# Mutating a nanobody against a Roadblock/LAMTOR2 domain protein

The most distinctive residue of this site is a phenylalanine on a target loop, with much of the starting nanobody's CDR2 gathered around it. The target is a bacterial Roadblock/LAMTOR2 domain-containing protein, and the site also includes a polar stretch of helix and a largely hydrophobic patch under CDR3.

Target sequence: MTINTAKLESILQNFVTGASDVQGAALVSPDGLPLASSLPGEMDEERVSAMSAAMLSLGERIGSELARGFLDRIFVEGDQGYGILTNCGEYAVLLVLASKAAKQGVLMLEIKRVIPELKAALN

Starting nanobody (VHH): QLQLVESGGGLVQAGGSMRLSCAASGSIYGLPMGWHRQAPGKQRELVAAISGGVTKYDDSVKGRFTISRDNTKNTVYLQMNSLKVEDTAVYYCARFFMGGRGVLYWGQGTQVTVSS

In silico complex, binder last:
């Protein structure tokens, strides 16, 4: 598989700048490999990617061990904002960081809109 | 790296039964595992998935196929009953994520041929 990192980063940058209250995004393989990102400068892409993979692994464990079934999405809410991890095709998950001002319904719609663009660029 | 090796495929007459096995090189405890298949000229499609005690099946195989796992043997099984010619495909074991829409590791596949 050949990944067009420049195209992926362009899509993520447009998503982050164009979507309301989105502060960053990272496209990560499920084992923690960074594929593309548009993150604030103080955030380490490799560290963010490793945390995303760990979160995915734990969420899958919760789904199986606590009979919640198959994982669709992880939603982390803090007093400074949100982190959302969702599927992005066969090879990736998308982490989205949003400010506390984000309206959850609007954020989910914006994520739903960008996923097909990212999938197409992942092939 | 988790390696997955399928076995148990072959030729079977319509109406018959077959059990596929998928041996994993490491622990699969709690991991979402499943089976996909690819018929000639078609895209690979999810057949069955298991995550903990929860199972999920493609509508075309419900009631005929049963997925199970043995965590002590690190093995996933697909029991296929009432086989039909349209079940002919290469069957792939997979370790997947997020509802089977993404696959982290594939096996090499095992051929199942159902003759009329």
């Amino acid at each position: 598989m050949t990944i067009n990192t420049a195209k992926l980063e362009s899509i993520l940058q447009n998503f982050v700048t164009g979507a309301s209250d989105v502060q960053g995004a990272a496209l990560v393989s499920p084992d923690g490999l960074p594929l593309a990102s548009s993150l604030p400068g103080e955030m380490d892409e490799e560290r963010v990617s490793a945390m995303s993979a760990a979160m995915l692994s734990l969420g899958e464990r919760i789904g199986s061990e606590l009979a919640r079934g198959f994982l669709d999405r992880i939603f982390v809410e803090g007093d400074q904002g949100y982190g959302i991890l969702t599927n992005c095709g066969e090879y990736a998950v998308l982490l989205v960081l949003a400010s506390k001002a984000a309206k959850q319904g609007v954020l989910m719609l914006e994520i739903k809109r960008v996923i097909p663009e990212l999938k197409a660029a992942l092939n | 790296q988790l390696q997955l090796v399928e076995s148990g495929g072959g030729l079977v007459q319509a109406g018959g039964s077959m059990r596929l096995s998928c041996a994993a090189s490491g622990s699969i405890y709690g991991l979402p595992m499943g089976w996909h298949r690819q018929a000639p000229g078609k895209q690979r499609e999810l057949v069955a998935a298991i995550s903990g005690g929860v199972t999920k099946y493609d509508d075309s195989v419900k009631g005929r196929f049963t997925i199970s796992r043995d965590n002590t043997k690190n093995t996933v099984y697909l029991q296929m009953n009432s086989l039909k010619v349209e079940d002919t495909a290469v069957y792939y074991c997979a370790r997947f994520f997020m509802g089977g829409r993404g696959v982290l590791y594939w096996g090499q596949g095992t051929q199942v041929t159902v003759s009329s």

Numbering is sequential along each chain and follows no antibody scheme. All structures and binding outcomes here are computed estimates, and none has been measured.

At the start, binder Ala49, Ser51, Val54, Lys56 and Phe96 surround that ring, target Phe70. Binder Phe97 and Met98 cover the patch around target Leu56 and Val93, and binder Arg95 forms a salt bridge with target Glu60. Each round mutates the best nanobody so far, called the baseline.

## Round 1

Ala49 to Leu, Gly52 to Thr, Thr55 to Val and Gly102 to Lys are together predicted to be deleterious. In the baseline, Ala49 rests against target Phe70, while the other three only graze the target. Leucine may crowd the ring, but the variant cannot be placed reliably on the target, so its contacts are unknown.

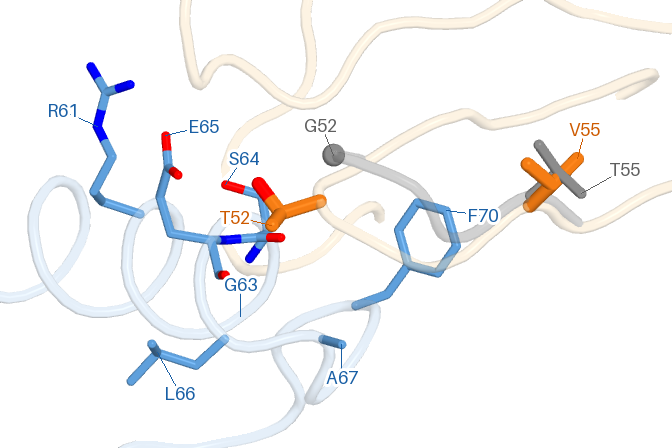
Gly52 to Thr and Thr55 to Val, overlaid on the baseline pose near target Ser64 and Phe70, with old side chains gray, new ones orange and target residues blue. The close-ups each come from a single predicted structure, whose polar contacts are dashed; a bond that most other predictions lack is treated as absent in the text.

## Round 2

With Tyr29 to Arg, Gly30 to Glu, Lys56 to Ile and Phe97 to Gln, the nanobody is expected to be a weaker binder. Phe97 normally lies among target Pro30, Leu56, Tyr91 and Val93, where a polar amide seems a poor substitute. No dependable complex emerges, and the loss could also come from CDR1, which meets target Ser64 and Glu65, or from position 56.

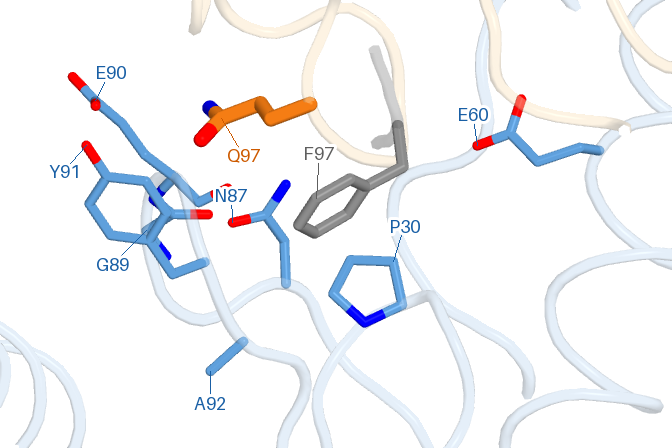
Phe97 to Gln, with target Pro30, Glu90, Tyr91 and Ala92.

## Round 3

Tyr29 to Val with Phe96 to Leu is predicted to be neutral, so the baseline stays. Val29 gives up the tyrosine's contact with target Glu65, and Leu96 leaves target Phe70 and only brushes target Glu60. Neither aromatic ring appears essential, unless the two mutations offset each other.

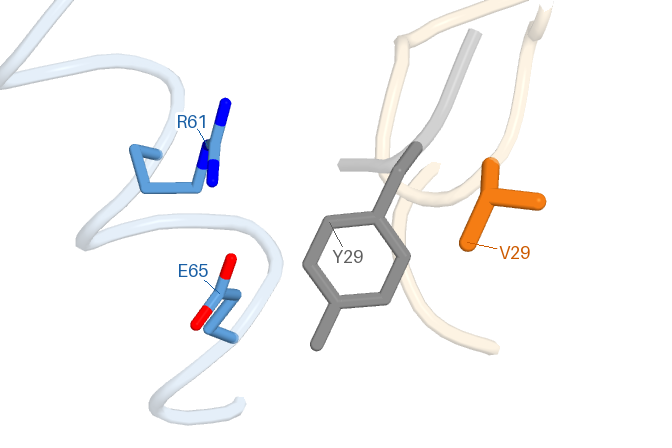
Tyr29 to Val beside target Arg61 and Glu65.

## Round 4

Mutating Ile50 to Pro and Arg95 to Trp is expected to weaken binding. Tryptophan cannot reproduce the salt bridge from Arg95 to target Glu60. Ile50 hardly reaches target Phe70, but proline removes a backbone NH and could distort the start of CDR2. Both explanations are inferences, since the variant's position is uncertain.

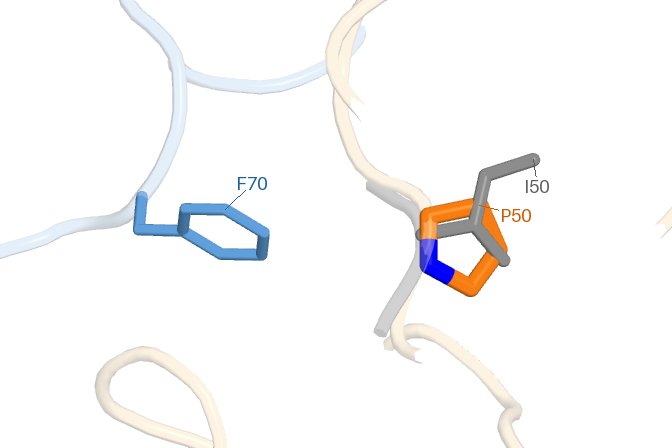
Ile50 to Pro near target Phe70.

## Round 5

The combination of Pro32 to Asn, Thr55 to Met, Arg95 to Asn and Gly102 to Asn is predicted to be deleterious. Pro32 and Arg95 both meet target Glu60 in the baseline, whereas Thr55 and Gly102 are peripheral. Removing the positive charge beside that glutamate is a plausible cost, though there is no trustworthy structure to check.

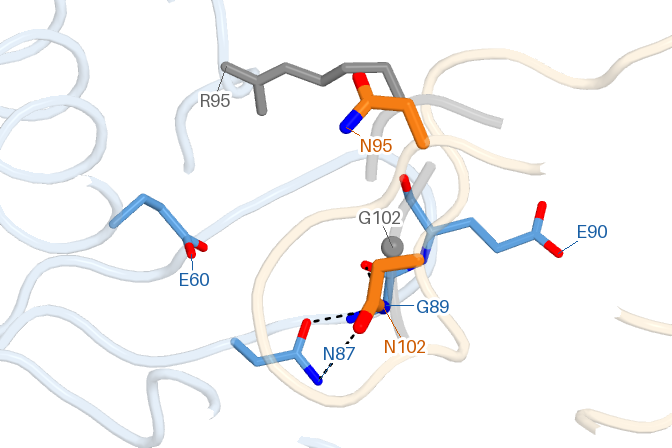
Gly102 to Asn and Arg95 to Asn, with target Glu60, Asn87 and Glu90.

## Round 6

CDR2 takes Ala49 to Tyr, Ser51 to Met, Gly52 to His and Lys56 to Ile, and a weaker binder is expected. Ala49, Ser51 and Lys56 all line target Phe70. Enlarging three small residues at once may leave the ring too little room, although the prediction settles on no clear binding mode.

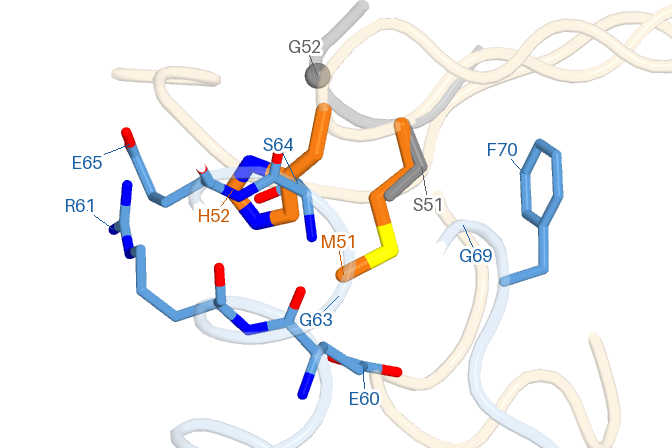
Ser51 to Met and Gly52 to His, overlaid on the baseline pose near target Ser64, Gly69 and Phe70.

## Round 7

Tyr29 to Phe plus Thr55 to Asp is predicted to be deleterious. The first removes only a hydroxyl from the ring touching target Glu65, and the second puts a charge near target Phe70. Because position 29 accepts valine in round 3, the aspartate is the likelier cause, but it is not tested alone and the new contacts are unresolved.

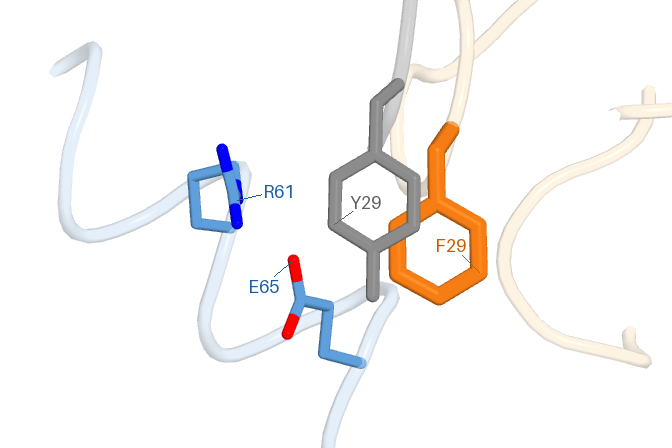
Tyr29 to Phe beside target Arg61 and Glu65.

## Round 8

A variant carrying Ile50 to Val, Val54 to Tyr, Arg95 to Thr and Phe97 to Tyr is expected to bind more weakly. It removes the charged partner of target Glu60, adds bulk where Val54 meets target Gly69 and Phe70, and brings a hydroxyl to the hydrophobic patch. Any of these could matter, and the modelled complex is too uncertain to help.

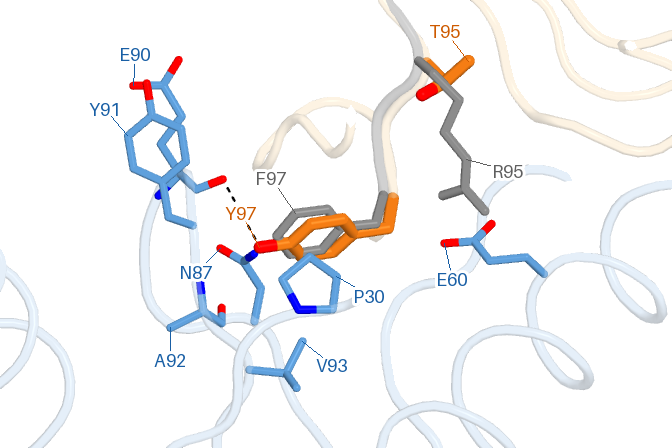
Phe97 to Tyr and Arg95 to Thr, with target Pro30, Glu60, Tyr91 and Val93.

## Round 9

Gly52 to Gln, Phe97 to His, Gly99 to His and Arg101 to Leu are predicted to be deleterious as a set. Histidine offers the hydrophobic patch a smaller, more polar ring than Phe97. Replacing Gly99 may also disturb its backbone hydrogen bond to target Leu71. The variant has no reliable placement, and the starting design remains the baseline.

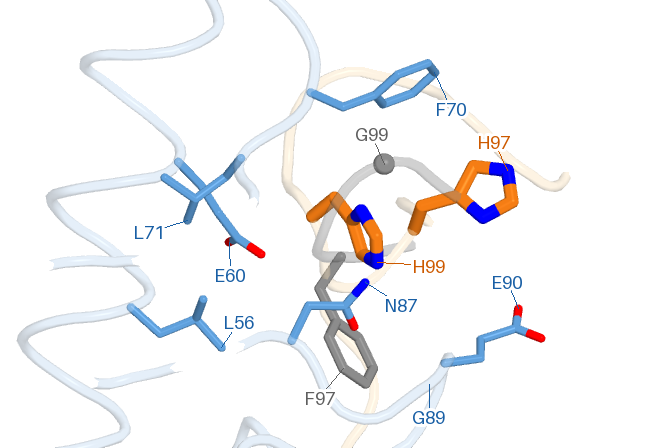
Phe97 to His and Gly99 to His, with target Leu56, Phe70 and Leu71.

## Round 10

With Tyr29 to Ile, Pro32 to Thr, Val54 to Ile and Phe96 to Leu, the nanobody is expected to be a much stronger binder. All four enter the baseline.

Where Pro32 simply leans on target Glu60, Thr32 hydrogen-bonds to it and also touches target Phe70. Threonine's hydroxyl and methyl groups seem well suited to this boundary between an acid and a ring. Ile29 keeps contact with target Glu65 and adds a backbone hydrogen bond to target Arg61, while Ile54 covers target Gly69 and Phe70 as valine does.

Leu96 again makes little contact, and CDR3 sheds some interactions, including the hydrogen bond from Gly99 to target Leu71. Thr32 is an attractive explanation for the gain, but no variant isolates it.

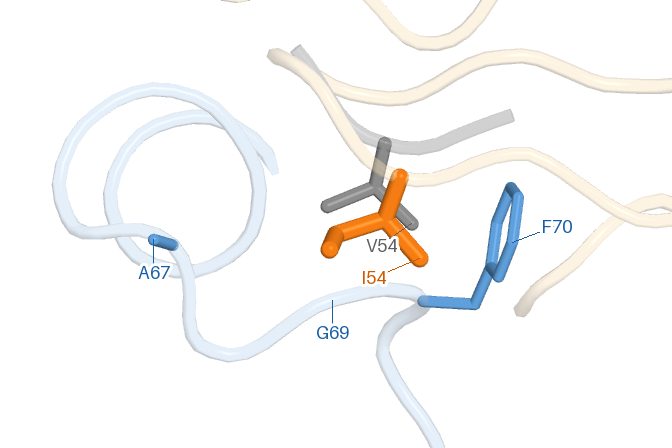
Val54 to Ile beside target Ala67, Gly69 and Phe70.

## Round 11

Ile29 to Ser with Arg101 to Leu is predicted to be strongly deleterious. In the new baseline, Arg101 forms a salt bridge with target Asp72 and hydrogen-bonds to its backbone. Leucine can do neither and retains only the contact with target Asn87. Ser29 also loses hold of target Arg61 and Glu65, so both loops may contribute to the drop.

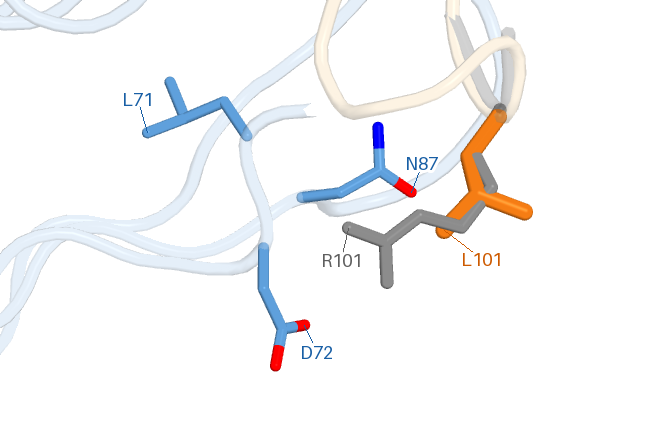
Arg101 to Leu, with target Leu71, Asp72 and Asn87.

## Round 12

Leu31 to Gln and Ser51 to Ala are predicted to be beneficial, and both are carried forward. Ala51 stays against target Phe70 and now also meets target Ser64, suggesting that a small nonpolar group suits this space. Position 31 only skims target Ser64 before and after, so the contacts reveal little about the glutamine's share.

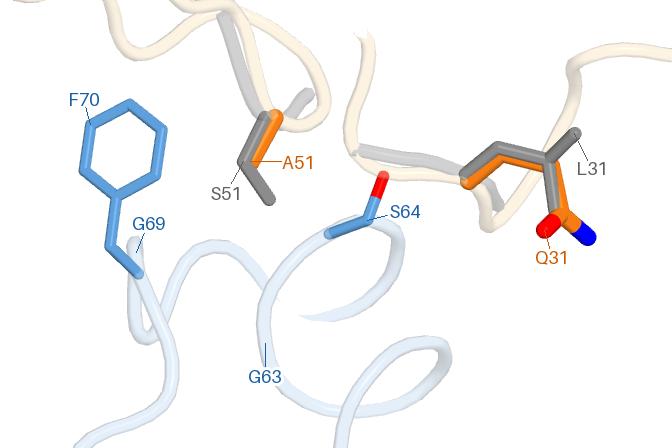
Ser51 to Ala and Leu31 to Gln near target Ser64 and Phe70.

## Round 13

Mutating Ala51 to Ile and Val103 to Tyr is expected to give a much weaker binder. Locally, both add contacts: Ile51 reaches target Gly69, and Tyr103 gains a hydrogen bond to target Glu90 while keeping the backbone one. Elsewhere, hydrogen bonds disappear between binder Arg101 and the target Leu71 backbone, and between binder Trp106 and target Tyr91. The extra bulk may shift the nanobody enough to break them.

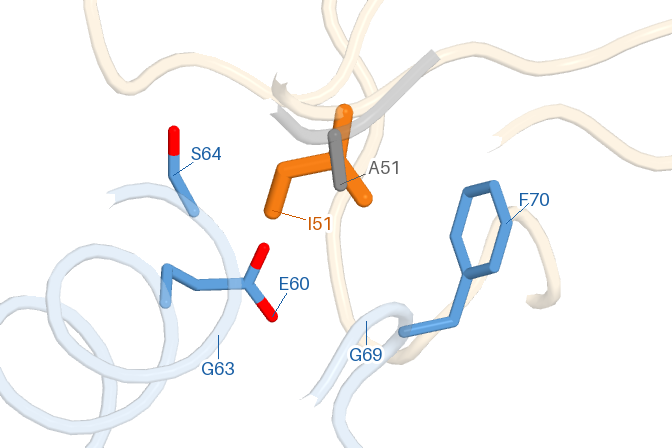
Ala51 to Ile among target Ser64, Gly69 and Phe70.

## Round 14

For Thr55 to Ile with Leu96 to Tyr, the predicted effect is strongly deleterious. Old and new side chains alike make only glancing contact, position 55 with target Phe70 and position 96 with target Glu60. Binder Met98 even gains a contact with target Val93. The contacts do not explain this result.

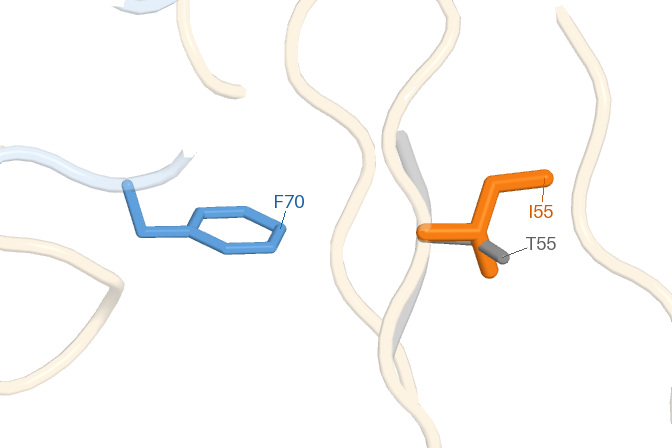
Thr55 to Ile near target Phe70.

## Round 15

Gly30 to Val, Thr32 to Val, Gly52 to Met and Thr55 to Val are expected to weaken binding greatly. Valine resembles Thr32 in shape but lacks the hydroxyl for bonding to target Glu60. Both glycines lie near the target helix, with Gly52 making a backbone hydrogen bond to target Ser64, so side chains there might crowd it. No credible complex is available to confirm either idea.

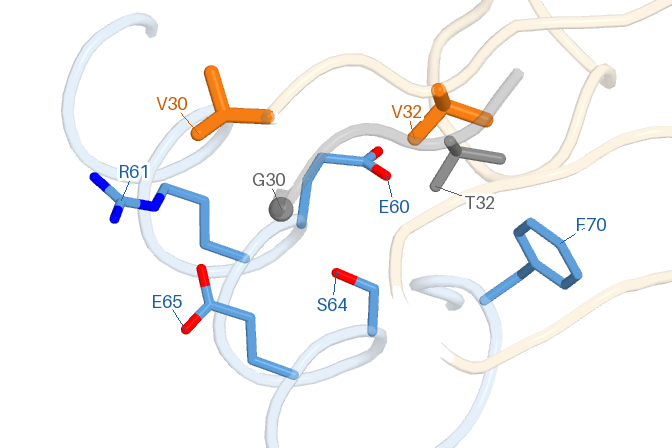
Thr32 to Val and Gly30 to Val, with target Glu60, Ser64 and Phe70.

## Round 16

After Lys56 to Val, Met98 to Trp, Gly99 to Ile and Arg101 to Thr, a far weaker binder is expected. Flexible Met98 fits among target Leu56, Leu71, Thr86 and Asn87, where a rigid indole may be too large. Threonine also cannot replace the salt bridge from Arg101 to target Asp72. This reasoning rests on the baseline, as the variant cannot be positioned with confidence.

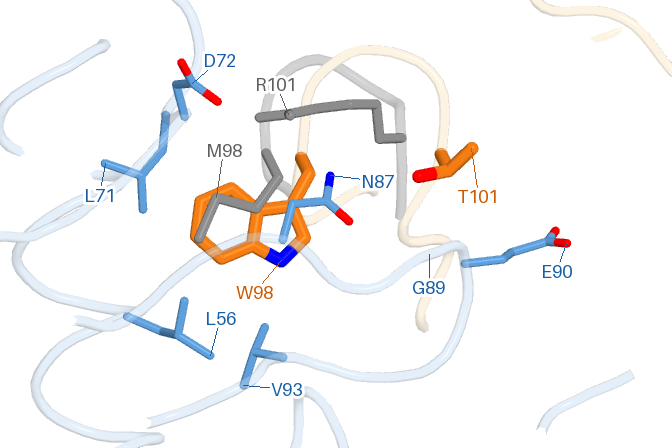
Met98 to Trp and Arg101 to Thr, with target Leu56, Leu71, Asp72 and Asn87.

## Round 17

Gly102 to Leu together with Leu104 to Met is predicted to be strongly deleterious. Leu102 settles against target Pro30, Glu90, Tyr91 and Ala92, and Met104 extends from target Pro30 to Asp31. Meanwhile, binder Phe97 loses target Tyr91 and Val93, and binder Trp106 loses its hydrogen bond to target Tyr91. The new leucine appears to compete for surface that Phe97 already uses.

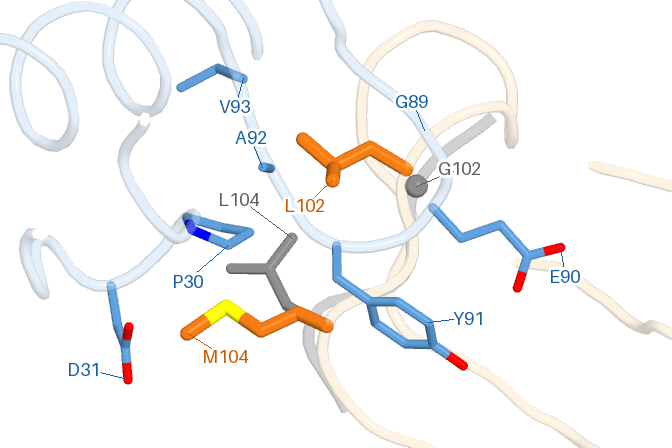
Gly102 to Leu and Leu104 to Met, with target Pro30, Asp31, Glu90 and Tyr91.

## What this target wants from a binder

The best design is the round 12 baseline, which is expected to bind much more strongly than the start. It carries Tyr29 to Ile, Leu31 to Gln, Pro32 to Thr, Ser51 to Ala, Val54 to Ile and Phe96 to Leu, and its interface is predicted with confidence.

Final sequence: QLQLVESGGGLVQAGGSMRLSCAASGSIIGQTMGWHRQAPGKQRELVAAIAGGITKYDDSVKGRFTISRDNTKNTVYLQMNSLKVEDTAVYYCARLFMGGRGVLYWGQGTQVTVSS

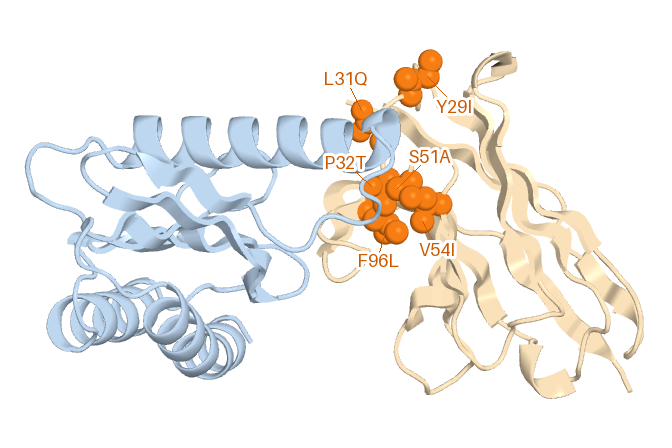
The whole final complex, with the target pale blue, the binder pale orange and side chains that differ from the start as orange spheres.

Around target Phe70, the predictions favor a close-fitting rim of small alanines at binder positions 49 and 51, completed by Ile54 and Lys56. Along the helix, they favor a compact hydrogen-bond donor, Thr32, for target Glu60, and Gly52 with its backbone bonded to target Ser64. Ile29 is retained, although it is not among the final design's main contacts.

In CDR3, the favored arrangement puts aromatic Phe97 and flexible Met98 on the hydrophobic patch around target Leu56, with Leu104 against target Pro30. Polar links border them: positively charged Arg101 to target Asp72, the Val103 backbone to target Glu90, and framework Trp106 to target Tyr91.

The predictions disfavor variants with bulk at binder positions 49, 51, 52 or 102, more polar residues at 97, or no positive charge at 101. Every variant replacing Thr55 also fares worse, despite its slight contact. Because mutations always come in groups, these preferences are inferences. More broadly, the predictions favor preserving the existing packing and hydrogen bonds over adding contacts with larger side chains.